Researcher: The target is a fimbrial protein from Enterobacterales: MMKTVLKATLITALITGPVLAADGNGKVQLSDLHFATAANGLQQIEGTGTNVSGGPVKTVIVKFNLLQNGAVIGNTAAMAENLEPGQQWKLQAPYDSITNKPDSFKVTELTVFNN

The starting nanobody, numbered sequentially along its chain, is: EVQLLESGGGLVQAGDSLRLSCAASGRTIRLYSMGWFRQAPGKEREFVAAISGLSGRTYYADSVKGRFTISRDNAKNTVYLQMNSLKPEDTAIYYCAAAFGSLGRLVSLEKNYDYWGQGTQVTVSS

Computed backbone of the complex, before any changes:
């Protein structure tokens, strides 16, 4: 069984507020990334992901660093599965907000698996 | 689509040790937060121990700290709970649970876990 791994590493400047579009080698776009409170009360990074690859995508993993005053204080990740061509999903990456109060975040990895 | 199967439970004497295993299938658990919860008869299910995804940091309920150790073997896709110096109060059904991503200190909240095993009985007699 062959696993196709397409990994895109974003080298980004510190970005406060909404983060528009991150490109996973043209396979997945991320838009409207921002901090939010989920319906269940969890603090999270929230946004929209879109499969723009032209084909089905089996798994997407997005990793984030959480920043406070420019320093990495934690990390988190989001995942989506079984995306048809053009399909969007609601990105949600909950994080530990009890001890950490991030003021920004950075996408550190966007990995797409086709199988 | 993560499936979890606990094993290693049984009947032991106070002071004994047991090691529980939670074998995961369907997904590699490397990026998952993995937790152990337990439910004694007539009680609510309570947090025991967890290892947070990404960081690998471990967390323990006060009642088991120093006696129980959680560990993860990513190559075997398995999480372990080593339980030493067992007491009758540790008698419960023990459940393994999983959630994708790094929950940090929020690993103690059962509502944050999406996948659960069927449980394994541990009975500690005096």
């Amino acid at each position: 069984m062959m696993k196709t791994v397409l990994k895109a590493t974003l080298i980004t400047a510190l970005i406060t507020g909404p983060v528009l579009a991150a490109d996973g080698n043209g396979k997945v776009q991320l838009s409207d990334l921002h901090f939010a409170t989920a319906a269940n009360g969890l603090q999270q990074i929230e946004g929209t992901g879109t499969n723009v690859s032209g084909g089905p995508v089996k798994t997407v993993i997005v990793k984030f660093n959480l920043l406070q005053n420019g320093a990495v204080i934690g990390n988190t990740a989001a995942m989506a599965e079984n995306l048809e061509p053009g399909q969007q999903w609601k990105l949600q990456a909950p994080y530990d907000s009890i001890t950490n109060k991030p003021d920004s975040f950075k996408v550190t990895e966007l990995t797409v698996f086709n199988n | 689509e993560v499936q979890l199967l606990e094993s290693g439970g049984g009947l032991v004497q106070a002071g004994d040790s047991l090691r529980l295993s939670c074998a995961a299938s369907g997904r590699t658990i490397r990026l998952y937060s993995m937790g152990w919860f337990r439910q004694a008869p007539g009680k609510e299910r309570e947090f025991v121990a967890a290892i947070s995804g990404l960081s690998g940091r471990t967390y323990y309920a006060d009642s088991v700290k120093g006696r129980f150790t959680i560990s993860r073997d990513n190559a075997k896709n398995t999480v372990y709970l080593q339980m030493n110096s067992l007491k009758p109060e540790d008698t419960a059904i023990y459940y393994c649970a999983a959630a994708f991503g790094s929950l940090g200190r929020l690993v103690s909240l059962e509502k944050n876990y999406d996948y659960w095993g069927q449980g394994t009985q541990v009975t500690v007699s005096s």

Modeller: Every structure and outcome here comes from computation, and no affinity is measured.

Researcher: What does L103A/L106S do in the binder's CDR3?

Modeller: Neither leucine has known contacts, since the starting design, our template, cannot be placed reliably on the target. The mutant is predicted to diminish binding. It has no reliable placement either, so contacts offer no explanation.

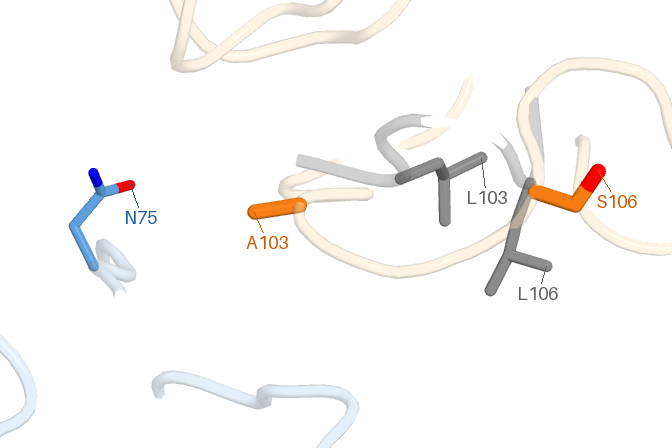
L103A/L106S near target Asn75, with the binders overlaid, old side chains gray, new ones orange and target residues blue. The close-ups each come from a single predicted structure, whose polar contacts are dashed; a bond that most other predictions lack is treated as absent in the text.

Researcher: And R30V/L106I, in CDR1 and CDR3?

Modeller: Again the old contacts are unknown. This pair is also predicted to diminish binding, and its position remains too uncertain to say why.

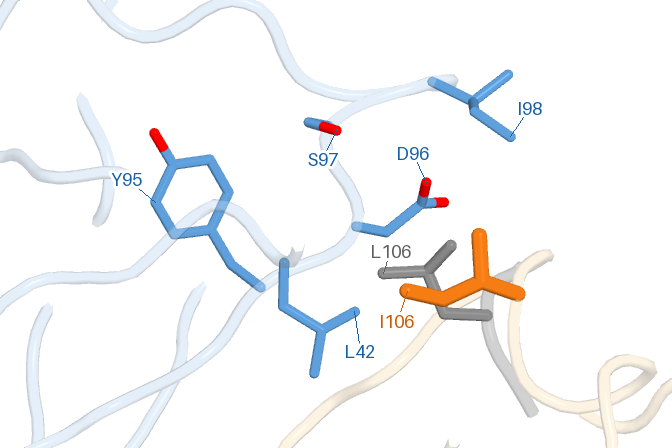
L106I with target Leu42, Tyr95, Asp96 and Ile98.

Researcher: What about G104A/L109D, at two more CDR3 positions without known partners?

Modeller: It is predicted to boost binding greatly and becomes the template. A credible complex emerges, with Ala104 against target Asp96, while Asp109 makes no lasting contact. Alanine may stiffen the loop, or aspartate may suit an exposed position, but their effects cannot be separated.

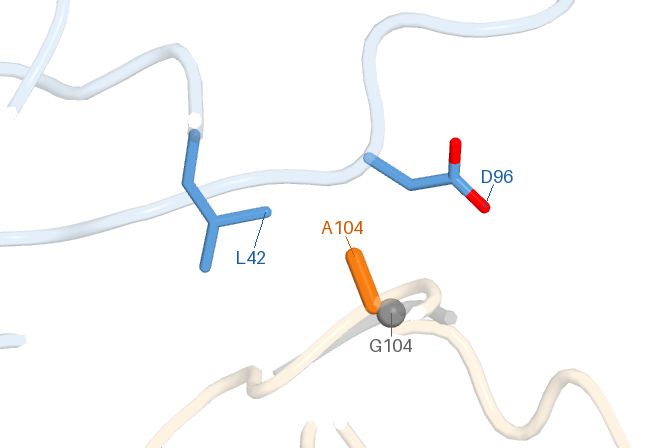
G104A in overlaid binders, beside target Leu42 and Asp96.

Researcher: Binder Leu31 in CDR1 rests on target Lys63, and Arg57 in CDR2 forms a salt bridge with target Asp96. How does L31G/R57K fare?

Modeller: It is predicted to diminish binding sharply, and the docking becomes uncertain. Glycine removes the packing side chain, while lysine keeps the charge but lacks arginine's reach and forked hydrogen-bonding tip. Either could matter.

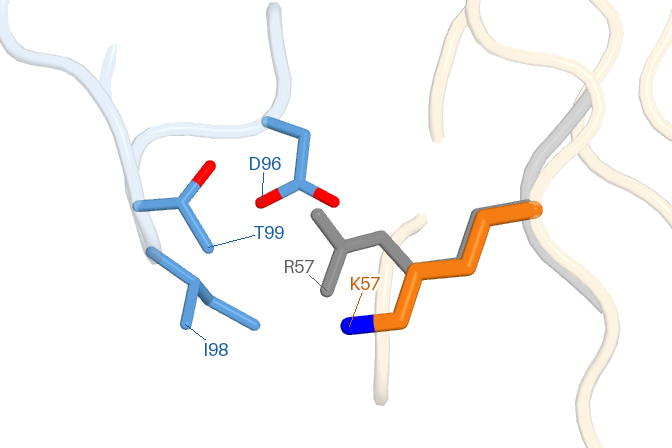
R57K overlaid on the template complex near target Asp96, Ile98 and Thr99.

Researcher: Binder Leu103 grazes target Leu42, and Leu106 lies against target Asn40 and Leu42. What of L103Y/L106V?

Modeller: The pair is predicted to diminish binding severely, leaving no dependable arrangement. Valine may be too short for that patch, or tyrosine too bulky.

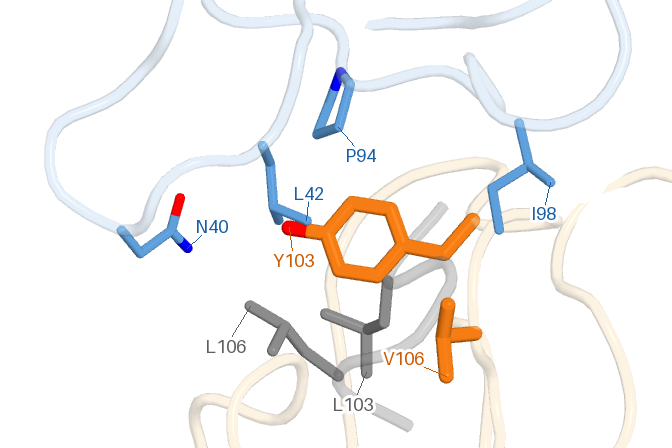
L103Y/L106V with target Asn40, Leu42, Pro94 and Ile98.

Researcher: Take S102G/A104G. Binder Ser102 brushes target Leu42, Pro94, Tyr95 and Asp96, and Ala104 leans on Asp96.

Modeller: Those substitutions are predicted to diminish binding greatly, and the complex is no longer well defined. Two added glycines might make CDR3 too flexible.

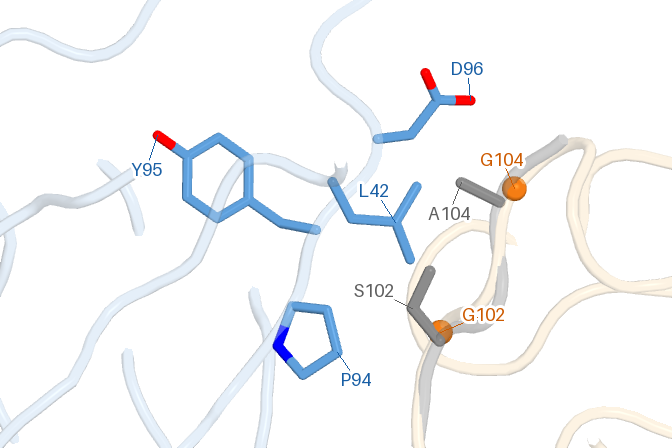
S102G/A104G overlaid on the template complex by target Leu42, Pro94, Tyr95 and Asp96.

Researcher: L54I/S102Y changes that same serine, along with CDR2's Leu54, which covers target Asn75, Thr76 and Ala77. What happens?

Modeller: This mutant is predicted to boost binding greatly and is the new template. Tyr102 packs against target Pro94, Tyr95 and Asp96 and hydrogen-bonds to Asp96, while Ile54 retains Asn75 and Thr76. Binder Tyr115 and the Glu1 backbone gain hydrogen bonds to target Glu81, though Leu31 loosens from Lys63. Tyrosine plausibly fills space that serine left open, but it is not tested alone.

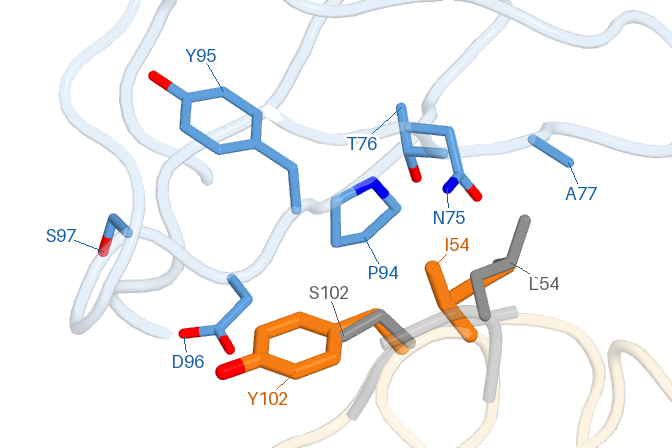
L54I/S102Y with target Asn75 to Ala77 and Pro94 to Ser97.

Researcher: How about Y102S/A104G, replacing that tyrosine and an alanine that now just skims target Leu42?

Modeller: It is predicted to diminish binding heavily, with no trustworthy placement. Losing the ring's packing and hydrogen bond is a likely cause, although glycine could contribute.

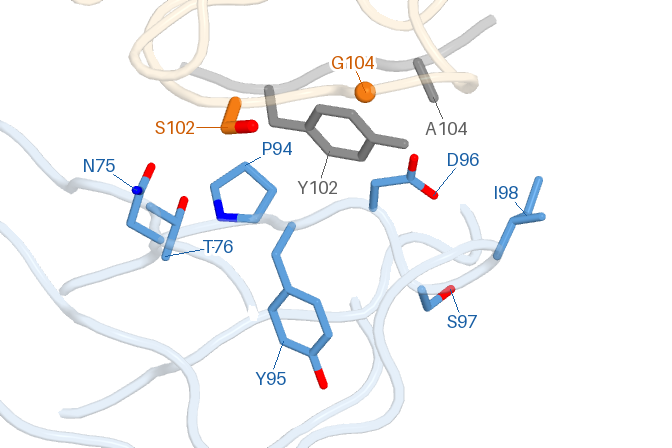
Y102S/A104G with target Asn75, Thr76 and Pro94 to Ile98.

Researcher: Binder Arg57 and Tyr102 both make polar contacts with target Asp96. What does R57S/Y102S give?

Modeller: The combination is predicted to diminish binding substantially. It still docks, but Ser57 only grazes Asp96, and Ser102 lightly touches Leu42 and Pro94 to Asp96. Binder Ile54 picks up target Ala77 and Ala104 settles on Asp96, apparently too little to replace the salt bridge and ring.

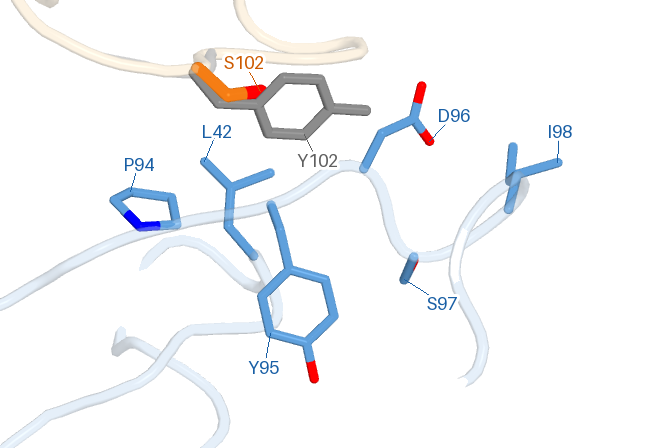
Y102S beside target Leu42 and Pro94 to Ile98.

Researcher: Binder Leu31 sits at the fringe of target Ile61, Lys63 and Ala77. And if it changes along with Tyr102, in L31F/Y102L?

Modeller: That is predicted to diminish binding steeply, and the orientation becomes unclear. Leucine offers neither a flat ring nor a hydroxyl for Asp96, and phenylalanine may crowd position 31.

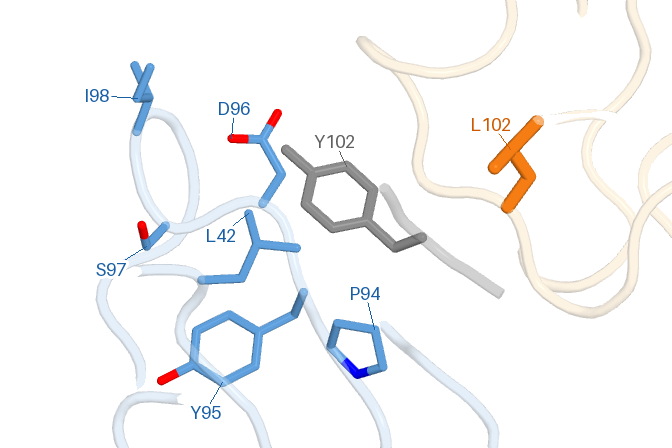
Y102L beside target Leu42 and Pro94 to Ile98.

Researcher: F100V/Y102R alters the tyrosine and CDR3's Phe100, which lies over target Ala77, Ala78 and Met79. The result?

Modeller: It is predicted to diminish binding drastically, without a convincing complex. Valine would cover less of that hydrophobic strand, and arginine may not reproduce tyrosine's fit, despite the acidic Asp96 nearby.

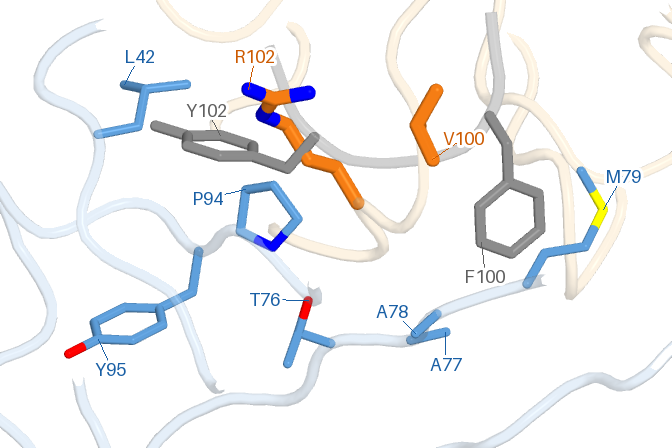
F100V/Y102R with target Leu42, Thr76 to Met79, Pro94 and Tyr95.

Researcher: Consider I54F/Y102K, with binder Ile54 on target Asn75 and Thr76, and Tyr102 on Pro94 to Asp96.

Modeller: Together they are predicted to diminish binding greatly, and no reliable docking remains. Flexible lysine may be a poor stand-in for the ring, though this pair cannot apportion the effect.

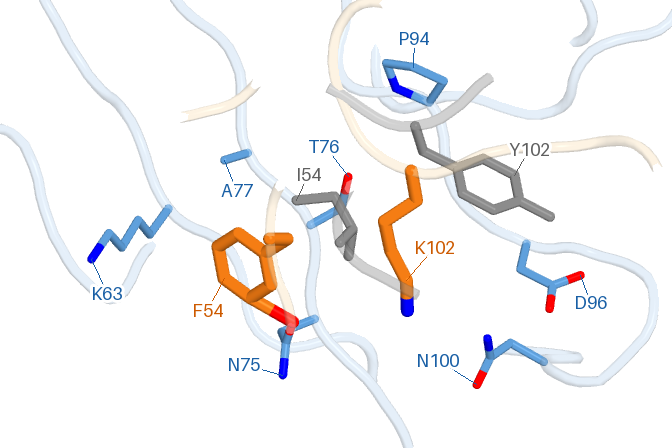
I54F/Y102K with target Lys63, Asn75 to Ala77, Pro94 and Asp96.

Researcher: What about Y102I/A104F, exchanging that tyrosine and the alanine at the edge of target Leu42?

Modeller: This is predicted to diminish binding sharply, and the placement is uncertain. Isoleucine's side chain cannot hydrogen-bond to Asp96, and a ring at 104 may not replace one at 102.

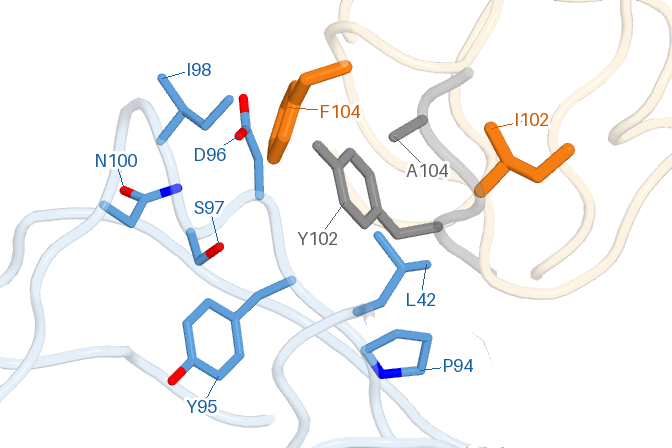
Y102I/A104F with target Leu42 and Pro94 to Ile98.

Researcher: And L103V/L106S, where binder Leu103 brushes target Leu42 and Leu106 covers Asn40 and Leu42?

Modeller: The mutant is predicted to diminish binding severely and has no settled position. Serine would give up hydrophobic contact with Leu42. Every mutant replacing Leu106 fares worse, though each carries another substitution.

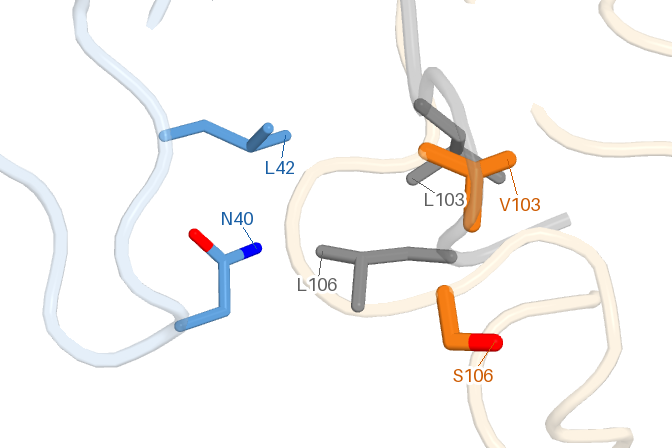
L103V/L106S overlaid on the template complex by target Asn40 and Leu42.

Researcher: How does I54F/A104G do? Binder Ile54 rests on target Asn75 and Thr76, and Ala104 hardly reaches Leu42.

Modeller: It is predicted to boost binding and takes over as the template. Phe54 extends the packing to Ala77, binder Ser55 now meets target Asp96, and Gly104 has no persistent contact. The broader ring probably covers the strand better, though glycine may help too. Both substitutions appear in mutants that fare badly without Tyr102, which points to the missing tyrosine there.

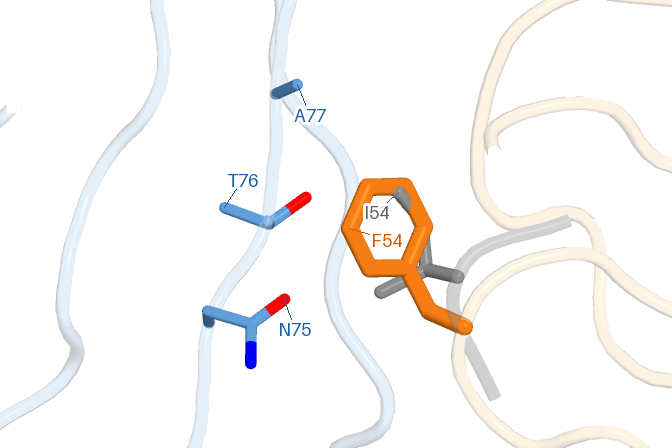
I54F with target Asn75, Thr76 and Ala77.

Researcher: L31R/S55D changes that serine against target Asp96, plus binder Leu31, lightly touching target Ile61, Lys63 and Ala77. What follows?

Modeller: It is predicted to diminish binding greatly, and the complex becomes doubtful. Repulsion is a plausible reason, since arginine would approach Lys63 and aspartate would approach Asp96.

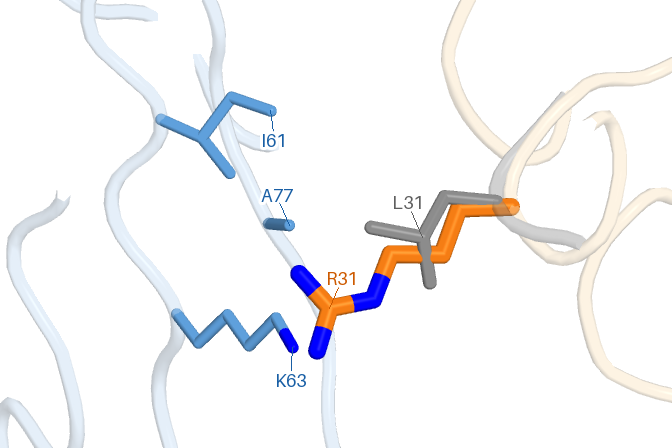
L31R overlaid on the template complex near target Ile61, Lys63 and Ala77.

Researcher: In CDR1, Arg27 hydrogen-bonds to target Thr59 and forms a salt bridge with Glu81, while Arg30 sits near the similarly charged target Lys63. What does R27Y/R30D do?

Modeller: It is predicted to leave binding about the same, so the template stays. Tyr27 hydrogen-bonds to Thr59 and packs against it, but the salt bridge is gone, and Asp30 finds no stable partner. Added packing and relief of repulsion may offset the lost bridge.

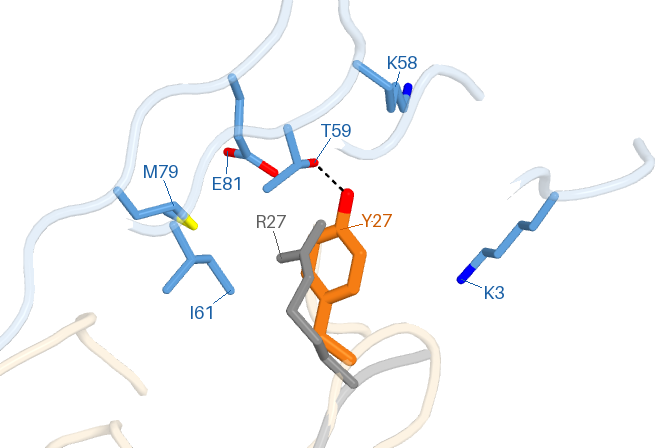
R27Y with target Lys58, Thr59, Ile61, Met79 and Glu81.

Researcher: Which design is best overall?

Modeller: The one from I54F/A104G, which differs from the start by L54F/S102Y/L109D. It has a confident modelled interface and is predicted to boost binding greatly over the start. Its sequence is: EVQLLESGGGLVQAGDSLRLSCAASGRTIRLYSMGWFRQAPGKEREFVAAISGFSGRTYYADSVKGRFTISRDNAKNTVYLQMNSLKPEDTAIYYCAAAFGYLGRLVSDEKNYDYWGQGTQVTVSS

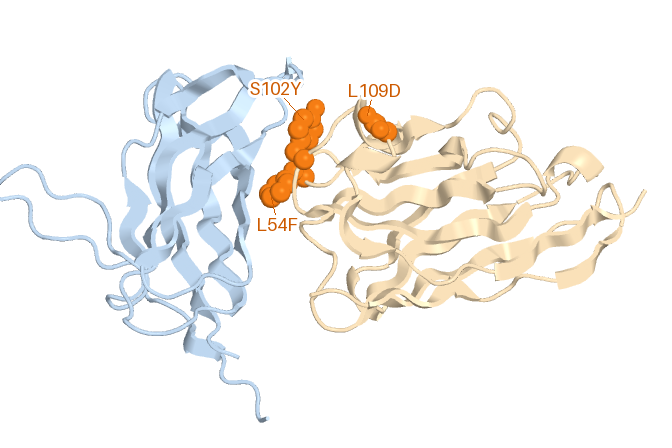
The whole final complex, with the target pale blue, the binder pale orange and side chains that differ from the start as orange spheres.

Researcher: So what does this target want from a binder?

Modeller: At the target's Pro94 to Asp96 loop, the predictions favor a tyrosine at binder position 102, offering packing and a hydrogen bond, with Arg57 supplying a salt bridge and a small, neutral Ser55 alongside. Over the target's Asn75 to Met79 strand they favor aromatic rings, Phe54 and Phe100, the latter also reaching Ile61. Binder Leu106 supplies a hydrophobic side chain for target Asn40 and Leu42.

Target Glu81 takes polar contacts from binder Glu1, Tyr115 and Arg27, although positions 27 and 30 tolerate joint replacement. Position 104 accommodates glycine or alanine, and Asp109 is retained without a clear contact role.

The predictions disfavor replacing Tyr102, shrinking Arg57, Phe100 or Leu106, and adding like charges beside target Asp96 or Lys63. Because all the substitutions come in pairs, each single-position preference remains an inference.